Biochemist: How does a small protein grip a site that combines an exposed strand, greasy helices and a loop with polar and charged groups? Our target is a DUF2017 domain-containing protein from Verrucomicrobiota.

Target sequence: MKRIEVKLSLDVVAPLLDIIKQAAESLGRTLAAPLAMTDLEPEFRDAWMGELKNGQASDLTVMLALFDGDFFAEGVITLDEVNAEPVVRACAAVRLRLRELYLKTFGDETLETSDVNMMDLEEPTRKAFMAYLFLATLQELIIQHLDESIIES

Starting binder, 84 residues: EEVERVDLLKRLMRKHPKLFMKAFVEYLRRNGIDVPPFDDDDDAEELAEYVLDSDDGDLFDLFIAFFASLLDDPDDGARRRRRQ

Backbone model:
């Protein structure tokens, strides 16, 4: 995968980081996607859940580390073959959490079509929706570059 | 060692031109700028590209101010005035 330098407007992204960090921290003991574990022994199920939770926590740490001193100095985050897949998984987890916490009143169709007037939304919902779209755009960018690397090889 | 450079805000707006342009036009009208309403999706896409092509002009600066206003905390603004 090529290195990607993503330029961000600090005035826009810095306010979104608060709600992104809050959503990510709220996942500390909860998987973003619920799992059905109907055919596993209890002790094996507990160990498997622990591994999934550790993986999610690791992915969230990688994503949040993108917003370091270089980001605050230059407005740039860097994606590469080491962090790309963890960041994709973290974006998906945070987007699911944002839907649960702030966007329950949005149907799936509203989220997909974006047929909403942002000026009419309450501020917490508007910020969550903007964060949701921001993470979706970042996730799609990474996936496109992962697919291009597969095709070129 | 090829590095790709991407502007995420521009990419976001190109993916959702109707969403952002409808809100931007309403923002402009609330600030006393007379702008006709959108009639269809093609108008929104044209306006979005026009704004993005103004990259270092007054229109793009207005759009950035609008985008930042979507994220403002009303209580934060009131708090700042009271501290003066």
């Amino acid at each position: 995968m090529k290195r990607i330098e993503v330029k961000l407007s600090l005035d826009v992204v810095a306010p979104l980081l608060d709600i992104i960090k809050q959503a990510a921290e709220s996942l500390g003991r909860t998987l973003a996607a619920p799992l059905a574990m109907t055919d596993l022994e209890p002790e094996f199920r507990d160990a498997w859940m622990g591994e999934l939770k550790n993986g999610q926590a690791s992915d969230l740490t990688v994503m949040l580390a993108l917003f370091d001193g270089d980001f605050f100095a230059e407005g740039v985050i860097t994606l590469d073959e080491v962090n790309a897949e963890p960041v994709v998984r973290a974006c998906a987890a945070v987007r699911l959490r944002l839907r649960e916490l702030y966007l329950k009143t949005f149907g799936d169709e509203t989220l997909e079509t974006s047929d909403v007037n942002m000026m009419d939304l309450e501020e917490p919902t508007r910020k969550a929706f903007m964060a949701y779209l921001f993470l979706a755009t970042l996730q799609e960018l990474i996936i496109q570059h992962l697919d291009e690397s597969i095709i070129e090889s | 060692e090829e590095v790709e450079r991407v502007d995420l805000l521009k990419r976001l707006m190109r993916k959702h031109p109707k969403l952002f342009m409808k809100a931007f036009v309403e923002y402009l009208r609330r600030n006393g700028i007379d702008v006709p309403p959108f009639d269809d999706d093609d108008d929104a896409e044209e306006l979005a590209e026009y704004v993005l092509d103004s990259d270092d002009g007054d229109l793009f600066d207005l759009f950035i101010a609008f985008f930042a206003s979507l994220l403002d905390d009303p209580d934060d603004g009131a708090r700042r005035r009271r501290r003066q």

Structural biologist: It has to satisfy backbone hydrogen bonds and cover nonpolar surface without burying unpaired charges. All structures and binding changes here are computed, not measured. Each design is compared with the parent, the best binder so far, and every mutation is in the binder.

Biochemist: Neither E1, at the tip, nor K22, in helix 2, steadily touches the target. Would E1→S with K22→R help or hurt?

Structural biologist: Help, in the prediction, so this becomes the parent. R22 forms a salt bridge with target D115 and rests against target N117, while S1 stays free. Arginine's longer reach is a plausible cause, though the mutations come together.

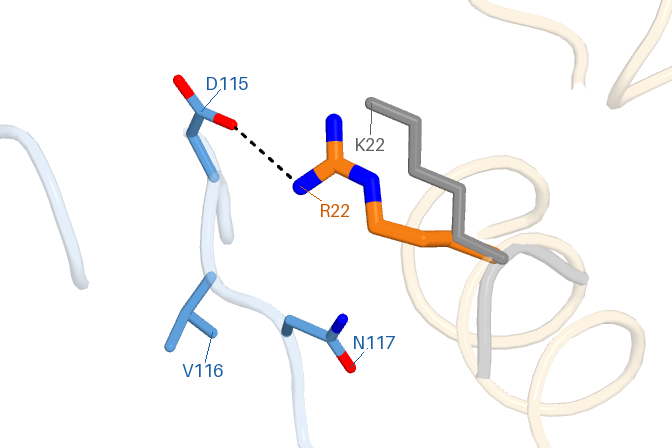
K22→R near target D115, V116 and N117, with the old side chain gray, the new one orange and target residues blue. Only one of the repeated predictions is pictured each time, with dashes for its possible hydrogen bonds; a bond that most other predictions lack is treated as absent in the text.

Biochemist: V3, in the binder's strand, lies against target R3 and E5. Does V3→I strengthen the hold?

Structural biologist: No, predicted binding stays roughly level, and the parent stands. Isoleucine meets the same residues, so its extra carbon apparently adds little.

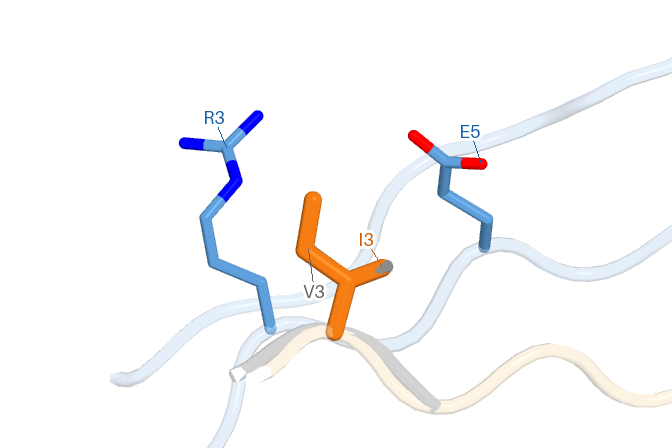
V3→I beside target R3 and E5.

Biochemist: F67, in helix 4, contacts target V12 and M130. Does F67→Y reduce affinity?

Structural biologist: No, predicted affinity rises, and we carry Y67 forward. It keeps target M130, while binder I64 takes over target V12. Binder F20 and A23 lose target M118, however, so the contacts don't clearly explain the gain.

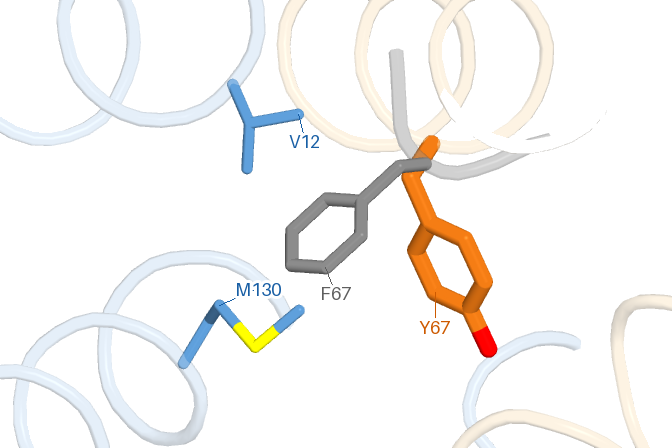
F67→Y with target V12 and M130.

Biochemist: I only have budget for improvements. R79, in helix 5, has no lasting target contact. Does R79→Q qualify?

Structural biologist: It doesn't; computed binding is flat. Glutamine also stays clear, so this charge seems unimportant to the interface.

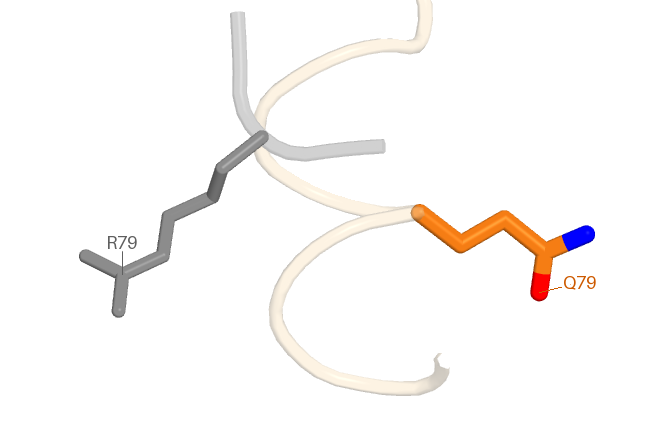
R79→Q, the old binder overlaid on the new pose, with no target residue near enough to draw.

Biochemist: K15 forms a salt bridge with target E140. E26, in helix 2, hydrogen-bonds to target N117 and touches target M119. Tell me whether K15→R with E26→P affects binding.

Structural biologist: Predicted binding weakens sharply, and no reliable pose emerges. Arginine preserves the charge, whereas proline lacks the backbone NH a helix needs. I suspect proline, but neither mutation is isolated.

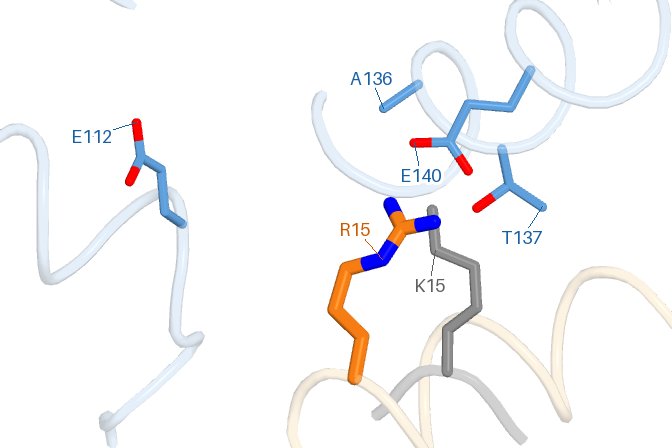
K15→R overlaid on the parent's pose, with target E112, A136, T137 and E140.

Biochemist: E4 pairs its backbone with target R3 and E5 and hydrogen-bonds to target H145. Would E4→Y help or hurt, alongside E26→K at the contact with target N117 and M119?

Structural biologist: Hurt badly, the model says. The binder docks differently, with Y4 against target R89 and K26 grazing target D39. Either replacement could undermine the original arrangement.

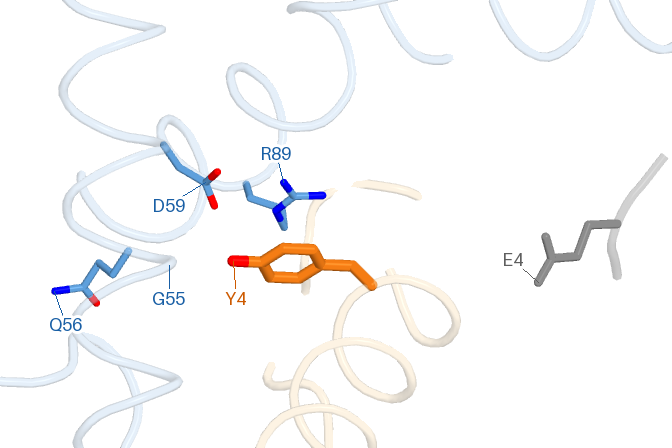
E4→Y, the old binder overlaid on the new pose, with target G55, Q56, D59 and R89.

Biochemist: Binder L8, in helix 1, nestles among target V6, L8, F134, T137 and L138, and its backbone bonds to target K7. A23 touches target M119. Does L8→E with A23→L strengthen the hold?

Structural biologist: No, predicted binding is far weaker, with no trustworthy pose. Burying a carboxylate in that greasy pocket is probably costly, though L23 might also crowd its neighbors.

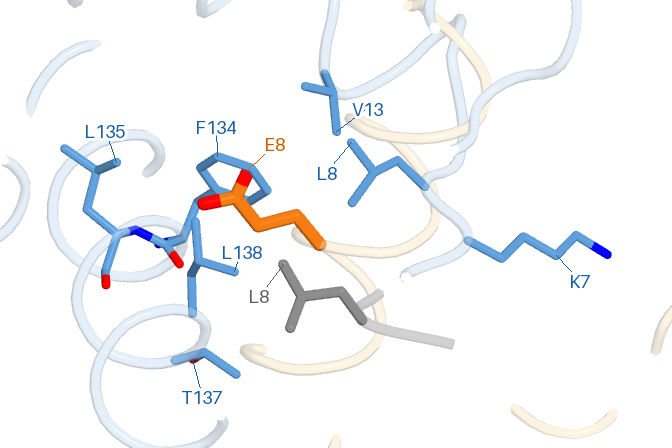
L8→E overlaid on the parent's pose, with target K7, L8, V13, F134, L135, T137 and L138.

Biochemist: L71, in helix 4, touches target L16, R126 and M130; D76, in a loop, has no steady partner. Does L71→A with D76→A reduce affinity?

Structural biologist: Yes, predicted affinity falls. A71 reaches target P15 and M130 but loses L16 and R126, and A76 remains free. Reduced nonpolar coverage at position 71 is the likelier cause.

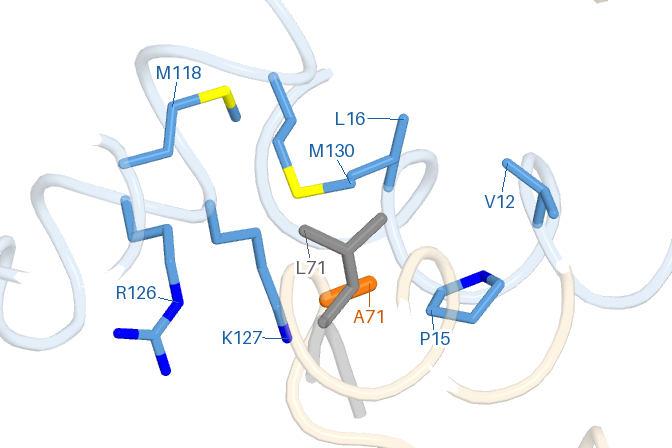
L71→A among target V12, P15, L16, M118, R126, K127 and M130.

Biochemist: Back to E26, beside target N117 and M119. Does E26→W earn a place in my budget?

Structural biologist: No, predicted binding is about unchanged. Tryptophan keeps target M119, which binder L70 now touches too, but drops the hydrogen bond to target N117. That bond seems dispensable, or the packing compensates.

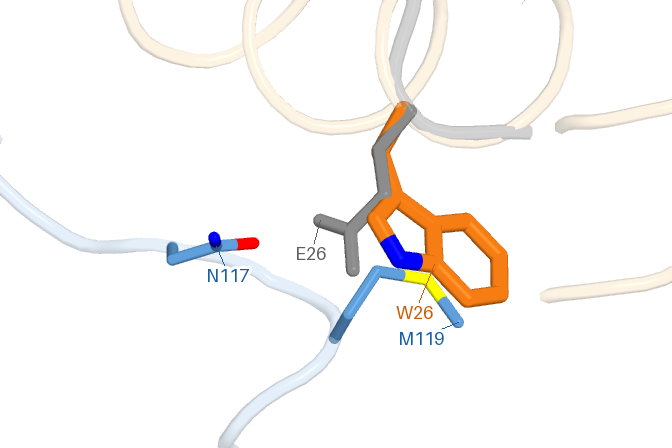
E26→W beside target N117 and M119.

Biochemist: Binder L8 fills the pocket by target F134, while L9 only brushes target K7, S9 and V12. Tell me whether L8→R with L9→F affects binding.

Structural biologist: Predicted binding drops steeply, and the model cannot place the binder with confidence. Arginine probably suits that nonpolar pocket poorly, although F9 could contribute.

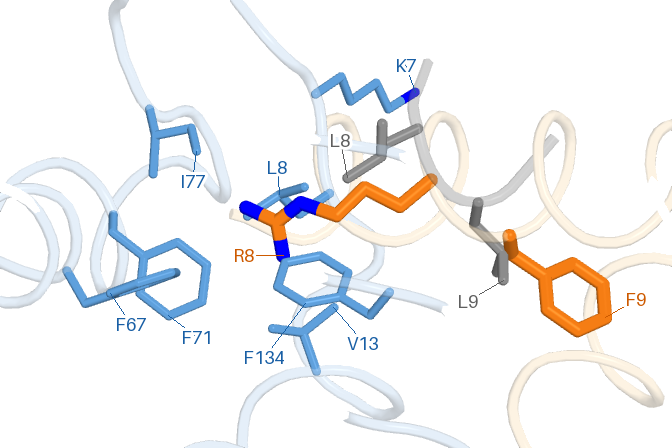
L8→R and L9→F overlaid on the parent's pose, with target K7, L8, V13, F67, F71, I77 and F134.

Biochemist: In helix 2, L19 contacts target S114, V116, M118 and F129, and F20 contacts target M130. Would L19→A with F20→Y help or hurt?

Structural biologist: Help, by the prediction, giving us a new parent. A19 forms a backbone hydrogen bond with target S114, and Y20 covers target M118 and M130. Binder K18 gains target D115, and binder L12 trades target L133 for F134. Perhaps the smaller residue lets the target's loop approach while tyrosine fills in, but their effects can't be separated.

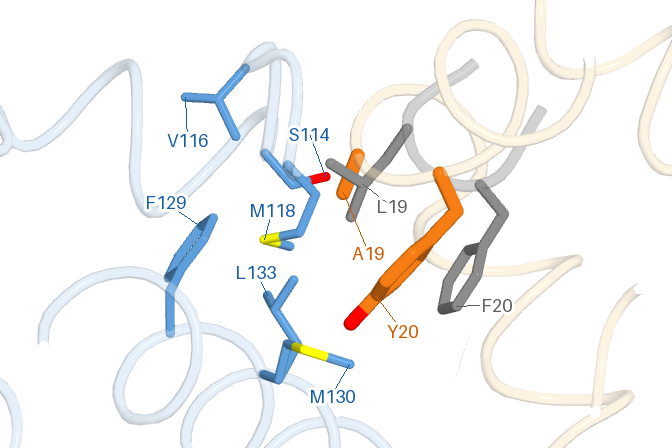
L19→A and F20→Y with target S114, V116, M118, F129, M130 and L133.

Biochemist: Binder L8 still sits among target V6, L8, F134, T137 and L138. Does L8→A alone strengthen the hold?

Structural biologist: No, modelled binding is much weaker. Alanine retains the backbone bond to target K7 but loses the pocket contacts. This isolates position 8, suggesting that it needs nonpolar bulk, not merely an absence of charge.

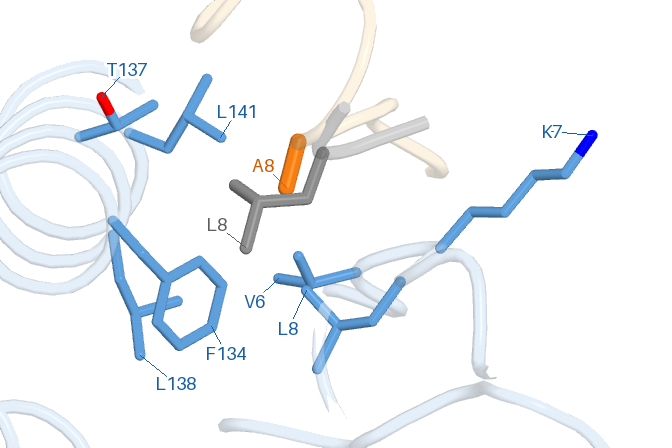
L8→A with target V6, K7, L8, F134, T137, L138 and L141.

Biochemist: E2 skims target K2 and R3, and V3 lies against target R3 and E5. Does E2→V with V3→I reduce affinity?

Structural biologist: No, predicted affinity seems steady, so the parent stays. V2 remains peripheral, and I3 keeps only target E5. Extra hydrophobicity here apparently buys nothing.

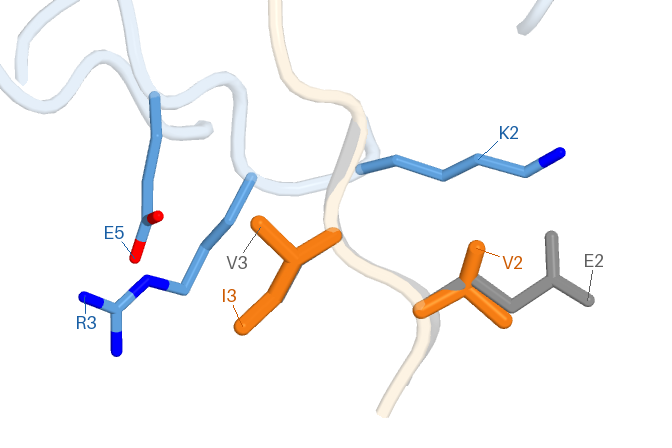
V3→I and E2→V near target K2, R3 and E5.

Biochemist: K18 rests on target D115. L71 now contacts target V12, P15, L16 and M130, with a backbone hydrogen bond to target K127. Is K18→S with L71→I worth my budget?

Structural biologist: No, predicted binding falls heavily. S18 scarcely reaches the target's loop, and I71 loses target V12 and the bond to K127. Isoleucine's branching near the backbone may fit poorly, but losing lysine beside an aspartate could matter too.

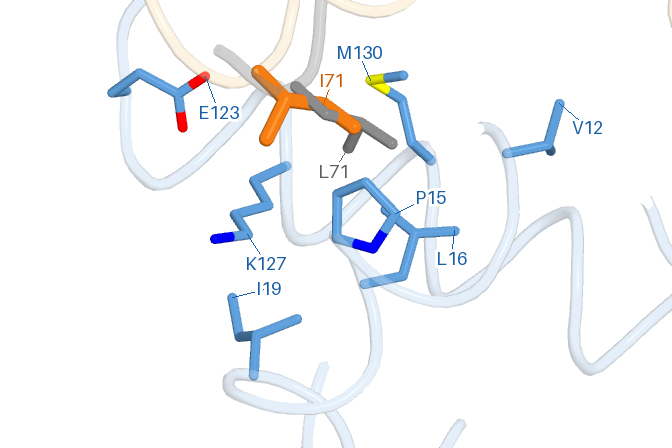
L71→I among target V12, P15, L16, I19, E123, K127 and M130.

Biochemist: D7 just grazes target K7, while Y20 covers target M118 and M130. Tell me whether D7→E with Y20→A affects binding.

Structural biologist: Predicted binding deteriorates greatly, leaving no dependable pose. Removing the ring from those methionines looks more damaging than lengthening an acid, but that is an inference.

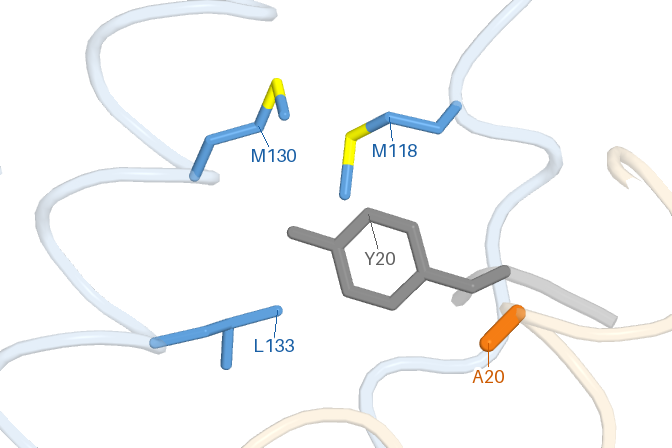
Y20→A overlaid on the parent's pose, with target M118, M130 and L133.

Biochemist: E4 pairs with the target's strand and bonds to target H145; F66, in helix 4, touches target M119. Would E4→D with F66→L help or hurt?

Structural biologist: Hurt severely, in the prediction, with no convincing pose. Aspartate is shorter and less suited to strands, and leucine offers less surface than phenylalanine. Either could be responsible.

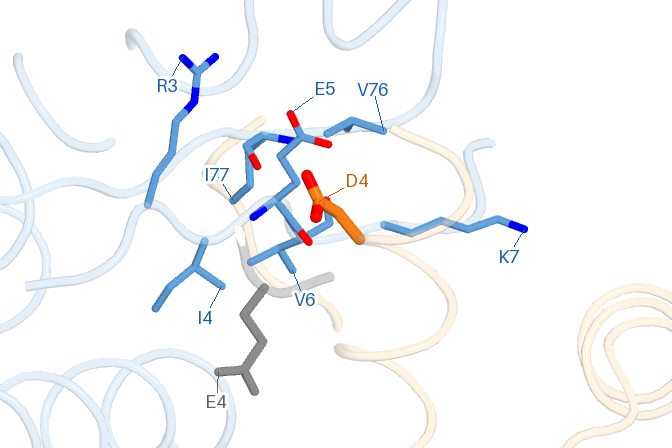
E4→D overlaid on the parent's pose, with target R3, I4, E5, V6, K7, V76 and I77.

Biochemist: Which design comes out best?

Structural biologist: The one carrying E1→S, L19→A, F20→Y, K22→R and F67→Y. It is predicted to bind far better than the start, with a confidently modelled interface.

Its sequence: SEVERVDLLKRLMRKHPKAYMRAFVEYLRRNGIDVPPFDDDDDAEELAEYVLDSDDGDLFDLFIAFYASLLDDPDDGARRRRRQ

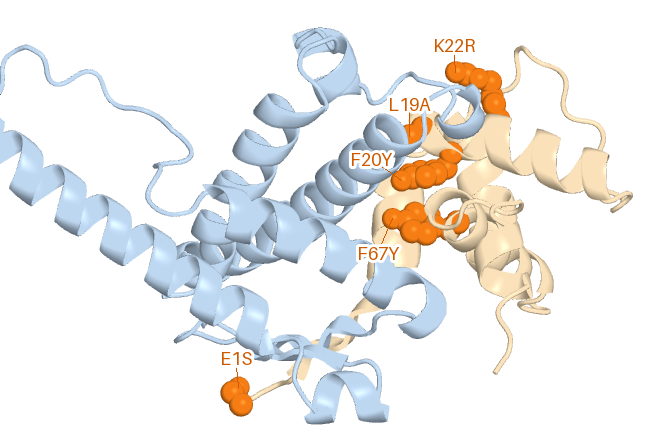
The final complex, target pale blue and binder pale orange, with side chains that differ from the start as orange spheres.

Biochemist: So what does this target want?

Structural biologist: The predictions favor a binder strand, through E4 and V6, paired with the target's strand, followed by leucine at position 8 in the pocket by target F134. They favor tyrosines at binder 20 and 67 and leucine at 71 around target M130. Along the target's loop, they favor small A19, paired with Y20, near S114, and basic K18 and R22 near D115. Only positions 8 and 67 have their effects isolated.

Binder positions 3 and 79 tolerate the changes tried, and 26 accepts tryptophan. The predictions argue against shrinking L8 and, less directly, against charging it, trimming Y20 or L71, replacing E4, or putting proline in helix 2.